# Shaping a nanobody against a VapC toxin

The target is a bacterial VapC family toxin from a type II toxin-antitoxin system: MMLFDTCALLWVTLDPDSLTEEERNIALSDFEAGEAAVSSISFWEVGAKIKKNRIDIGMPLEEYIHKIHLFGGFEIIPVDEMIWMENIRLNWDHRDPADRTIVATAGLRGIPILTKDMTIRAYYPNQGWL

The starting binder is a nanobody, numbered sequentially along its chain: EVQLQASGGGLVQPGGSLRLSCAASGITLSKYLTSWYRQAPGKQREVVATIFAVGFTAYQDSVEGRFTISRDMAKNTVYLQMNSLKPEDTAVYFCNAVRGARGGLDYWGQGTQVTVSS

A model of the two together, with the target as the first chain:
């Protein structure tokens, strides 16, 4: 089981040319094994970035979420109070709530994160990509 | 100049089959999330099938097991194979291609009519 961060989700679904062949193969093997996961916070993060004009996914967010749901290859992990408490408890001075929620979710599940974000990788060494 | 050309619609009896085609020019479909949508008279347009750029497919529940989305990279074309057609599948079908995370591109084909009636 690997937890995709928000960028990894977007790259795999919308922009795979941003990944190397090896990175794509690792992500694809998780789908084939039924071991791909994403936090529901990633949908909030996509929506926030669209609203701030930082990204454009070429469709309304609700349509993107609907297509992800129809695909069914991700376990979508809701953010519950245990994840919020773990988020707060992280000894990490990085203040981004989405990144903290993703790390908290992965930590509680004991699973790697698929990410290229060096701030996450420095804090959470259990990585899905090398 | 980008163009998506949808074709293959027609009149068919319940239980019949059709294959829709969406030929692309000006873009390389392997870099795009592509979808078939449909719009019945008086209804909202809805997604029917999607193929993600990495090759995964997704289907609306009402068509899963009956419809198959596929692509042919040599012909730069996306297909919708529609089997076991029902009257409720009657609609105008549209193809769509989307690419983005840093700069969204959104292209639509012209519609092709599918009519399923006795």
């Amino acid at each position: 089981m690997m937890l995709f961060d928000t960028c990894a989700l977007l790259w795999v679904t919308l922009d795979p040319d941003s990944l190397t062949e090896e990175e794509r193969n690792i992500a694809l093997s998780d789908f084939e094994a039924g071991e791909a996961a994403v936090s529901s916070i990633s949908f909030w993060e996509v929506g926030a970035k669209i609203k701030k004009n930082r990204i454009d996914i070429g469709m309304p967010l609700e349509e993107y979420i609907h297509k992800i749901h129809l695909f069914g290859g991700f376990e979508i992990i809701p953010v519950d109070e245990m994840i919020w408490m773990e988020n707060i408890r992280l000894n990490w001075d990085h203040r981004d709530p989405a990144d903290r929620t993703i790390v908290a979710t992965a930590g509680l599940r004991g699973i790697p994160i698929l990410t290229k974000d060096m701030t996450i990788r420095a804090y959470y060494p259990n990585q899905g990509w090398l | 100049e980008v163009q998506l050309q949808a074709s293959g619609g027609g009149l068919v009896q319940p239980g019949g089959s059709l294959r829709l085609s969406c030929a692309a020019s000006g873009i390389t479909l392997s870099k795009y999330l592509t979808s078939w949508y449909r719009q019945a008279p008086g209804k909202q347009r809805e997604v029917v099938a999607t193929i993600f750029a990495v090759g995964f497919t997704a289907y609306q529940d009402s068509v899963e097991g009956r419809f198959t989305i596929s692509r042919d990279m040599a012909k730069n074309t996306v297909y919708l194979q529609m089997n076991s057609l029902k009257p409720e599948d009657t609609a105008v079908y549209f193809c769509n291609a989307v690419r983005g995370a840093r700069g969204g591109l959104d292209y639509w084909g012209q519609g092709t009519q599918v009519t399923v009636s006795s």

The site combines a hydrophobic patch (target Val12, Leu28, Phe31 and Phe71), a helix bearing Glu63 and Lys67, and a loop around Asp56. All structures and binding effects here come from computation, not experiment.

Each variant is built from and compared with the incumbent, the best design so far. Substituted residues are always the binder's, and the partners they touch are the target's.

## CDR2 and the face around target Lys67

Problem: Binder Phe52 touches Thr13, Lys67, Ile68 and Phe71, while Val54 meets Val12, Pro16 and Leu28. What do Phe52→Leu and Val54→Phe do together?

Solution: The variant is a far poorer predicted binder. Leu52 loses Lys67 and Ile68, and Phe54 trades Pro16 for Phe31. The new ring apparently cannot replace the old, though either substitution could be responsible.

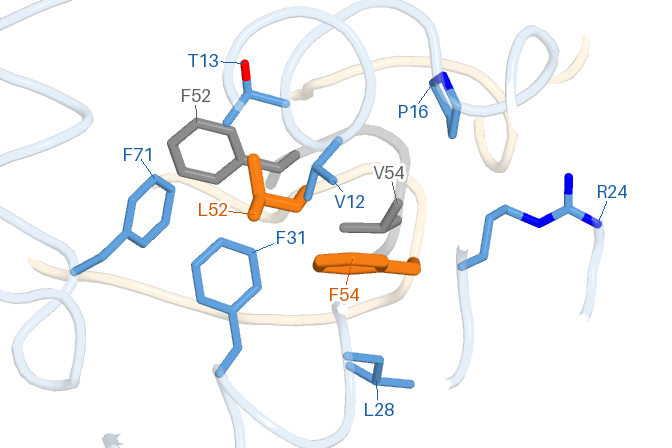
Phe52→Leu and Val54→Phe near target Val12, Thr13, Phe31 and Phe71, with old side chains gray, new ones orange and target residues blue. These views use one predicted model apiece and draw its polar contacts as dashes; the description keeps to bonds found in a majority of the models.

Problem: How does Val54→Ala fare alone, given valine's contacts with Val12, Pro16 and Leu28?

Solution: Predicted binding is about the same, and the incumbent stays. Ala54 touches only Val12, but backbone hydrogen bonds form from binder positions 54 and 53 to Val12 and Thr13, perhaps offsetting the lost packing.

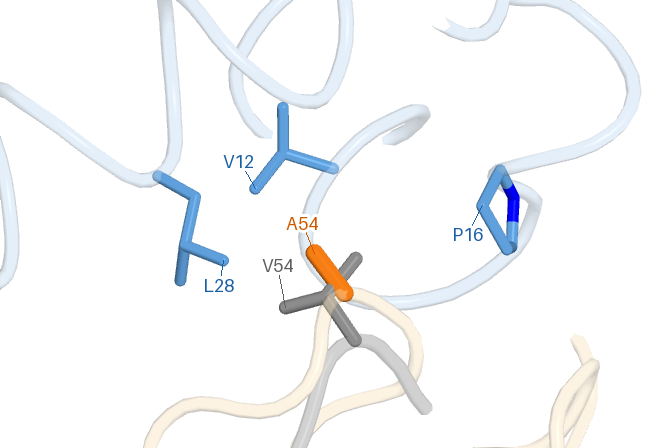
Val54→Ala beside target Val12, Pro16 and Leu28.

Problem: Binder Ser35 hydrogen-bonds to Lys67, which Phe52 also touches. What follows from Ser35→Tyr with Phe52→Ile?

Solution: The pair underperforms badly in silico. No reliable binding arrangement emerges, so crowding at 35 and loss of the ring at 52 are only possible explanations.

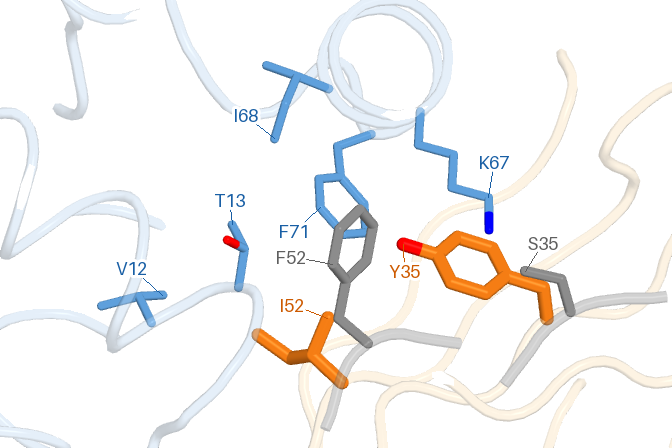
Ser35→Tyr and Phe52→Ile near target Thr13, Lys67, Ile68 and Phe71.

Problem: What if Ser35→Arg alone replaces that hydrogen-bond partner of Lys67?

Solution: This is a much poorer predicted binder, with no dependable placement. A long, positive side chain probably crowds and repels the target lysine.

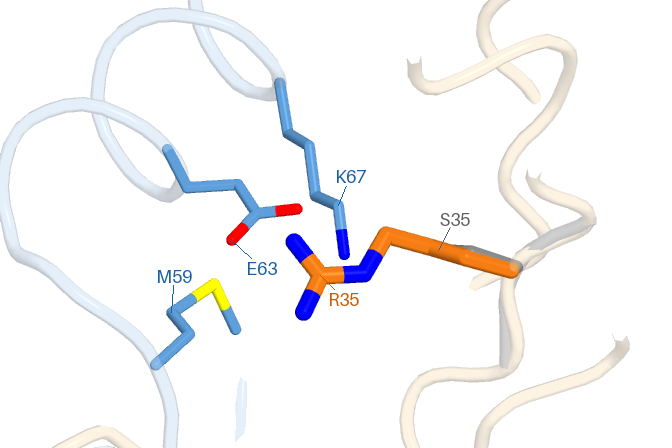
Ser35→Arg, laid onto the earlier design's pose, near target Met59, Glu63 and Lys67.

Problem: Binder Thr50 only grazes Lys67. What does Thr50→Leu change?

Solution: It outperforms in silico and becomes the incumbent. Leu50 rests against Lys67, although a few contacts elsewhere lapse. Lysine has a long hydrocarbon stem beneath its charge, which leucine likely covers better.

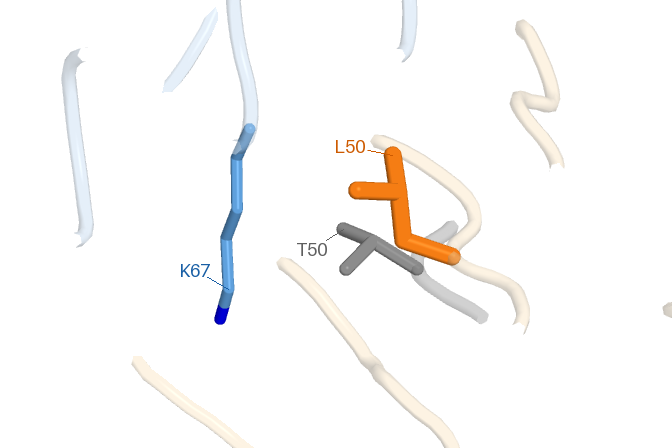
Thr50→Leu beside target Lys67.

## CDR3 and the hydrophobic patch

Problem: Binder Ala58 lies against Leu70 and Phe71, and Arg99 forms salt bridges with Asp15 and Asp17. How do Ala58→Tyr and Arg99→Lys fare?

Solution: The variant is a far poorer predicted binder and cannot be placed with confidence. Lysine preserves the charge, so tyrosine's bulk is a plausible but unproven cause.

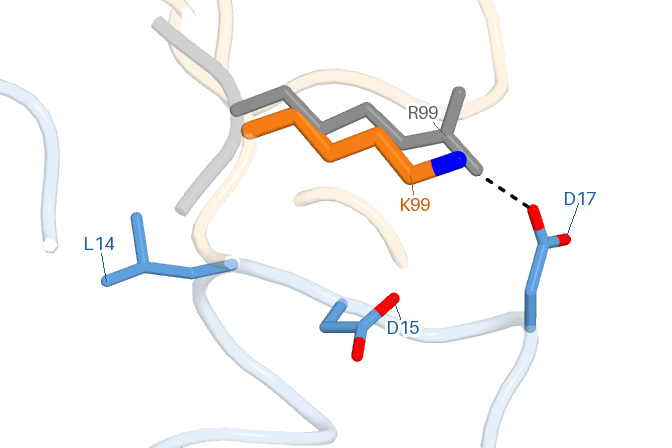
Arg99→Lys near target Leu14, Asp15 and Asp17.

Problem: Binder Val54 now touches Pro16 and Leu28, and Arg99 holds its salt bridges. What comes of Val54→Leu with Arg99→Gly?

Solution: The result is a better predicted binder, and both substitutions carry forward. Leu54 adds Val12 and Arg24, while Gly99 merely brushes Leu14. The salt bridges are dispensable here, but wider packing and a freer loop could each explain the gain.

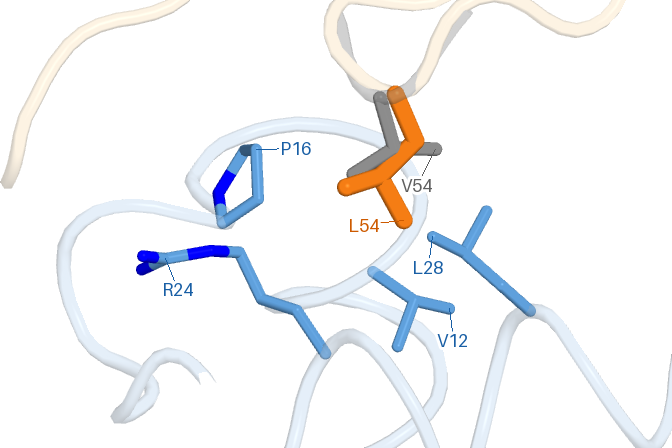
Val54→Leu among target Val12, Pro16, Arg24 and Leu28.

Problem: Binder Leu54 touches Val12, Pro16, Arg24 and Leu28, and Phe56 covers Leu28, Phe31 and Phe71. What about Leu54→Ala with Phe56→Met?

Solution: This pair outperforms in silico, giving a new incumbent. Ala54 touches Val12 and bonds to its backbone. Met56 keeps Leu28 and Phe31, leaves Phe71, and reaches Phe4, Val12 and Ala27. Flexible methionine may settle deeper beside a small neighbour, though neither substitution earns the credit alone.

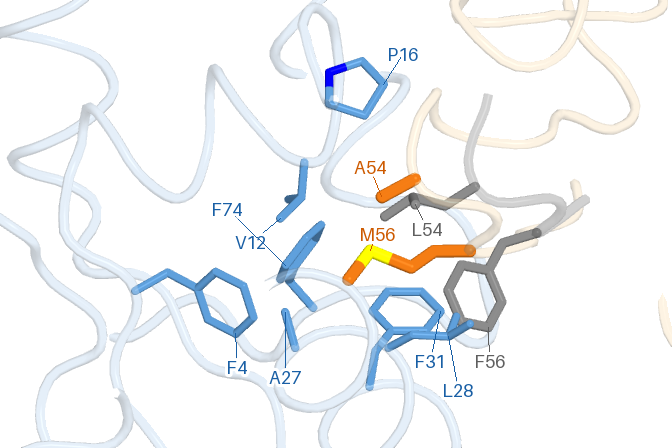
Leu54→Ala and Phe56→Met near target Phe4, Val12, Ala27, Leu28 and Phe31.

## Around the CDR2 contacts

Problem: Binder Leu33 sits against Leu14 and Lys67. How does Leu33→Asp fare?

Solution: It underperforms severely in silico, leaving no credible complex. Aspartate could in principle pair with lysine, but burying a charge and losing hydrophobic contact probably cost more.

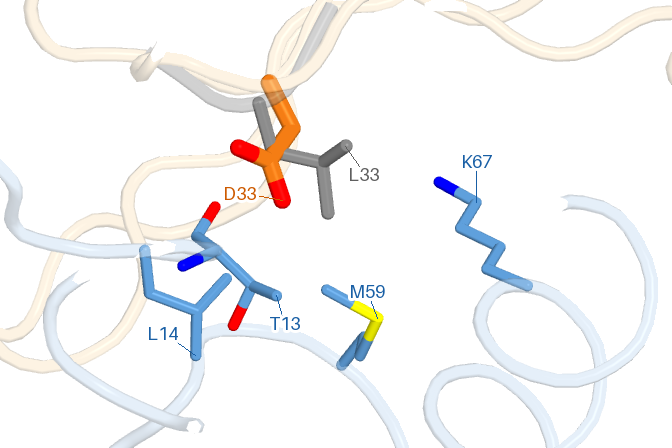
Leu33→Asp near target Thr13, Leu14, Met59 and Lys67.

Problem: Binder Ala54 nestles against Val12, and Val98 touches Gly58 and Met59. What do Ala54→Asp and Val98→Thr bring?

Solution: They make a far poorer predicted binder whose position is uncertain. Both put polar groups into nonpolar contacts, so either may be at fault.

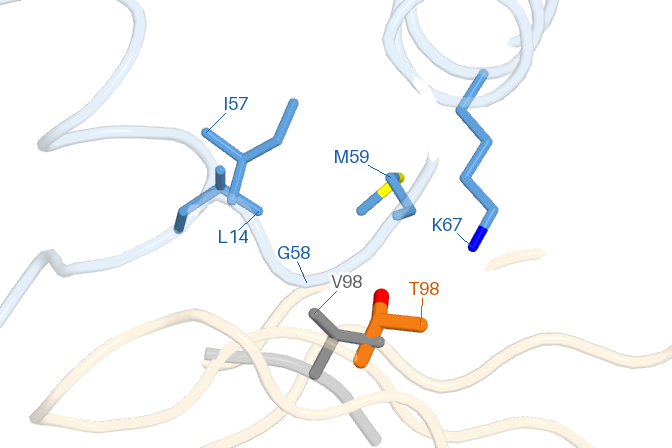
Val98→Thr near target Ile57, Gly58 and Met59.

Problem: Binder Tyr59 shares a backbone hydrogen bond with Phe71, and Asn96 lightly touches Lys67. What happens with Tyr59→Val and Asn96→Phe?

Solution: The variant underperforms by a wide margin in silico, with no trustworthy pose. The old contacts do little to explain this.

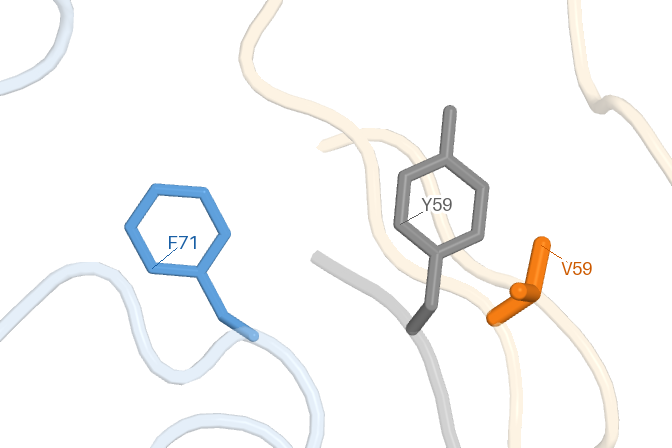
Tyr59→Val beside target Phe71.

Problem: Binder Ala53 touches Leu14 and Pro16 and bonds to the backbone of Val12 and Thr13, while Gly103 skims Asp56. What is the effect of Ala53→Gly with Gly103→Ser?

Solution: The variant roughly ties in silico and is not kept. Gly53 loses the packing but retains both hydrogen bonds, and Ser103 still only skims Asp56. The backbone seems to matter most at 53.

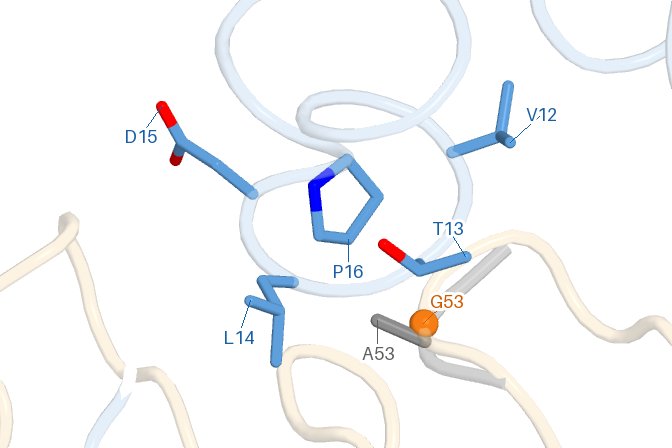
Ala53→Gly near target Val12, Thr13, Leu14 and Pro16.

## The central contacts and the Asp56 loop

Problem: Binder Phe52 now touches Thr13, Lys67, Ile68 and Phe74, and Gly104 bonds to the backbone of Asp56. How do Phe52→Ile and Gly104→Ser compare?

Solution: Together they give a much poorer predicted binder. Ile52 makes only glancing contacts, Ser104 loses the hydrogen bond, and binder Met56 leaves Phe4 and Val12. The ring may seat all of CDR2, although its removal is not tested alone.

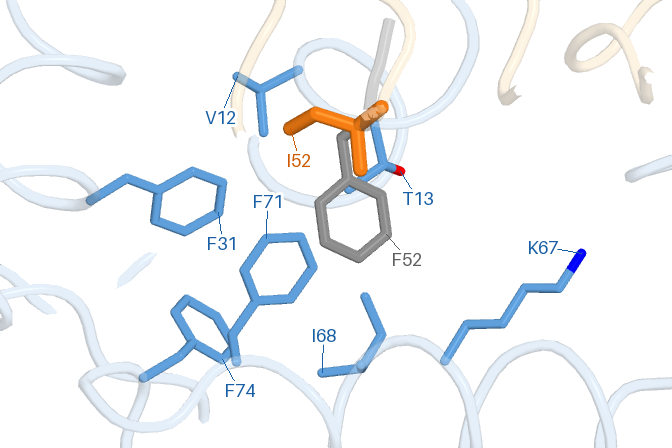
Phe52→Ile near target Thr13, Lys67, Ile68, Phe71 and Phe74.

Problem: Binder Leu50 touches Lys67 and Leu70, and Met56 spans Phe4, Val12, Ala27, Leu28 and Phe31. What follows from Leu50→Thr with Met56→Pro?

Solution: The pair heavily underperforms in silico. Thr50 scarcely reaches Lys67, and Pro56 touches Leu28, Phe31 and Phe71 but misses Phe4, Val12 and Ala27. Shorter side chains likely leave both spots underfilled.

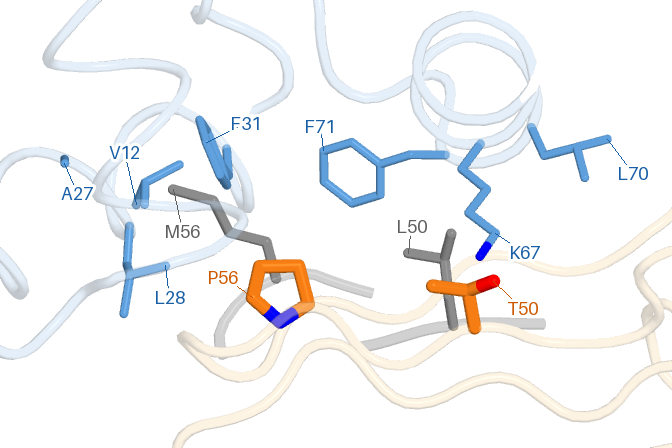
Leu50→Thr and Met56→Pro near target Leu28, Phe31, Lys67, Leu70 and Phe71.

Problem: What does Met56→Arg do in the patch that methionine occupies between Phe4 and Phe31?

Solution: It yields a far poorer predicted binder without a settled position. Arginine is also long and flexible, but its charge probably cannot be accommodated among hydrophobic residues.

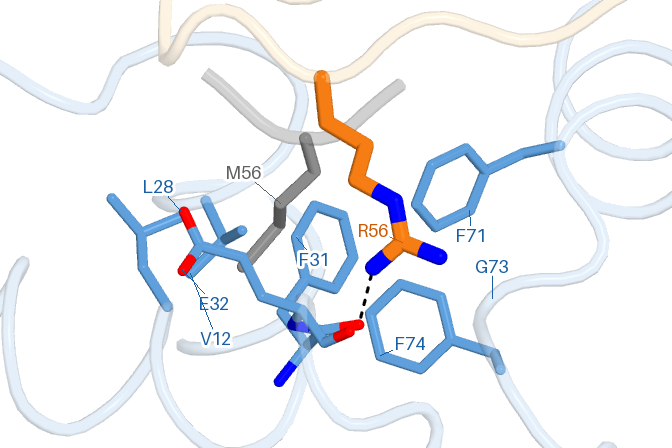
Met56→Arg near target Val12, Leu28, Phe31 and Glu32.

Problem: Binder Gly103 hardly contacts Asp56. What does Gly103→Ser do by itself?

Solution: Predicted binding is essentially unchanged, so the incumbent remains. Ser103 stays peripheral, and a new backbone hydrogen bond from binder Ala101 to Asp56 brings no clear benefit.

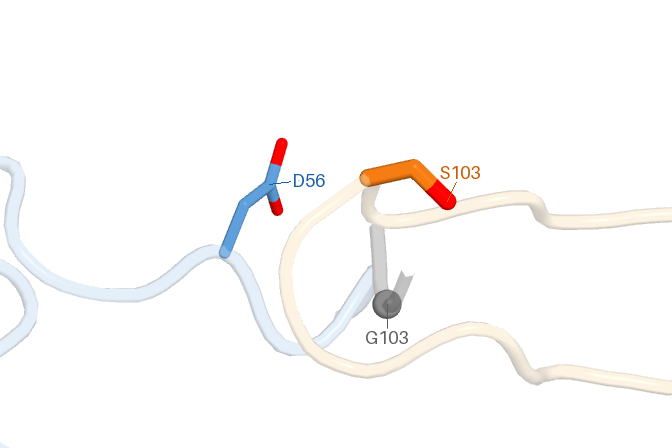
Gly103→Ser beside target Asp56.

Problem: Binder Ala54 both touches Val12 and bonds to its backbone. How does Ala54→Ser fare?

Solution: It is a much poorer predicted binder. Ser54 still touches Val12, but the hydrogen bond disappears, and binder Phe52 loses Lys67 and Phe74. A hydroxyl in these nonpolar surroundings may displace the loop.

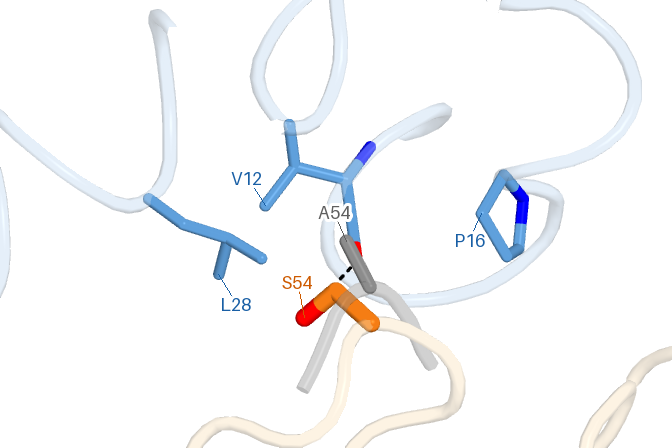
Ala54→Ser beside target Val12, Pro16 and Leu28.

Problem: Binder Leu50 covers Lys67 and Leu70, and Gly104 bonds to Asp56. What results from Leu50→Val with Gly104→Ser?

Solution: The variant underperforms in silico and is set aside. Ser104 keeps the backbone bond and rests against Asp56, whereas Val50 loses Leu70. Valine's shorter reach is a plausible cause, though it is not isolated.

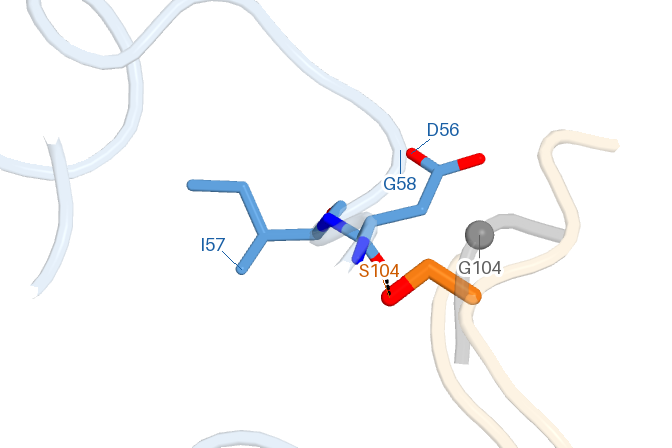
Gly104→Ser near target Asp56, Ile57 and Gly58.

## What the target asks of a binder

The best design carries Thr50→Leu, Val54→Ala, Phe56→Met and Arg99→Gly. It is a far better predicted binder than the start, with a confidently modelled interface.

Final sequence: EVQLQASGGGLVQPGGSLRLSCAASGITLSKYLTSWYRQAPGKQREVVALIFAAGMTAYQDSVEGRFTISRDMAKNTVYLQMNSLKPEDTAVYFCNAVGGARGGLDYWGQGTQVTVSS

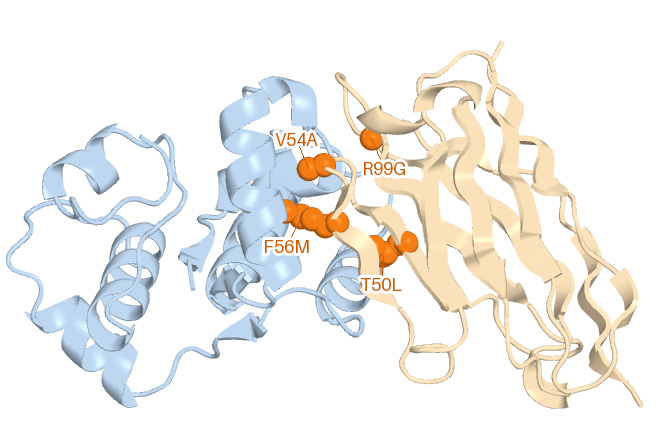
The final complex, with the target pale blue, the binder pale orange and side chains that differ from the start as orange spheres.

The predictions favor a hydrophobic CDR2: leucine at 50 across target Lys67 and Leu70, phenylalanine at 52 against Thr13, Ile68 and Phe74, and methionine at 56 reaching Phe4, Val12 and Leu28. Position 54 accepts alanine, valine or leucine, with alanine allowing a backbone hydrogen bond to Val12.

Around target Lys67, they favor keeping binder Leu33 and the small Ser35, alongside the untested Tyr37. In CDR3, binder Val98 and Gly104 hold the loop around target Asp56, arginine is unnecessary at 99, and 103 tolerates serine.

The clearest things to avoid are aspartate at binder position 33, arginine at 35 or 56, and even a hydroxyl at 54. Smaller side chains at 50 or 52 and added bulk at 58 or 96 also look unfavorable, though that evidence comes mostly from paired substitutions.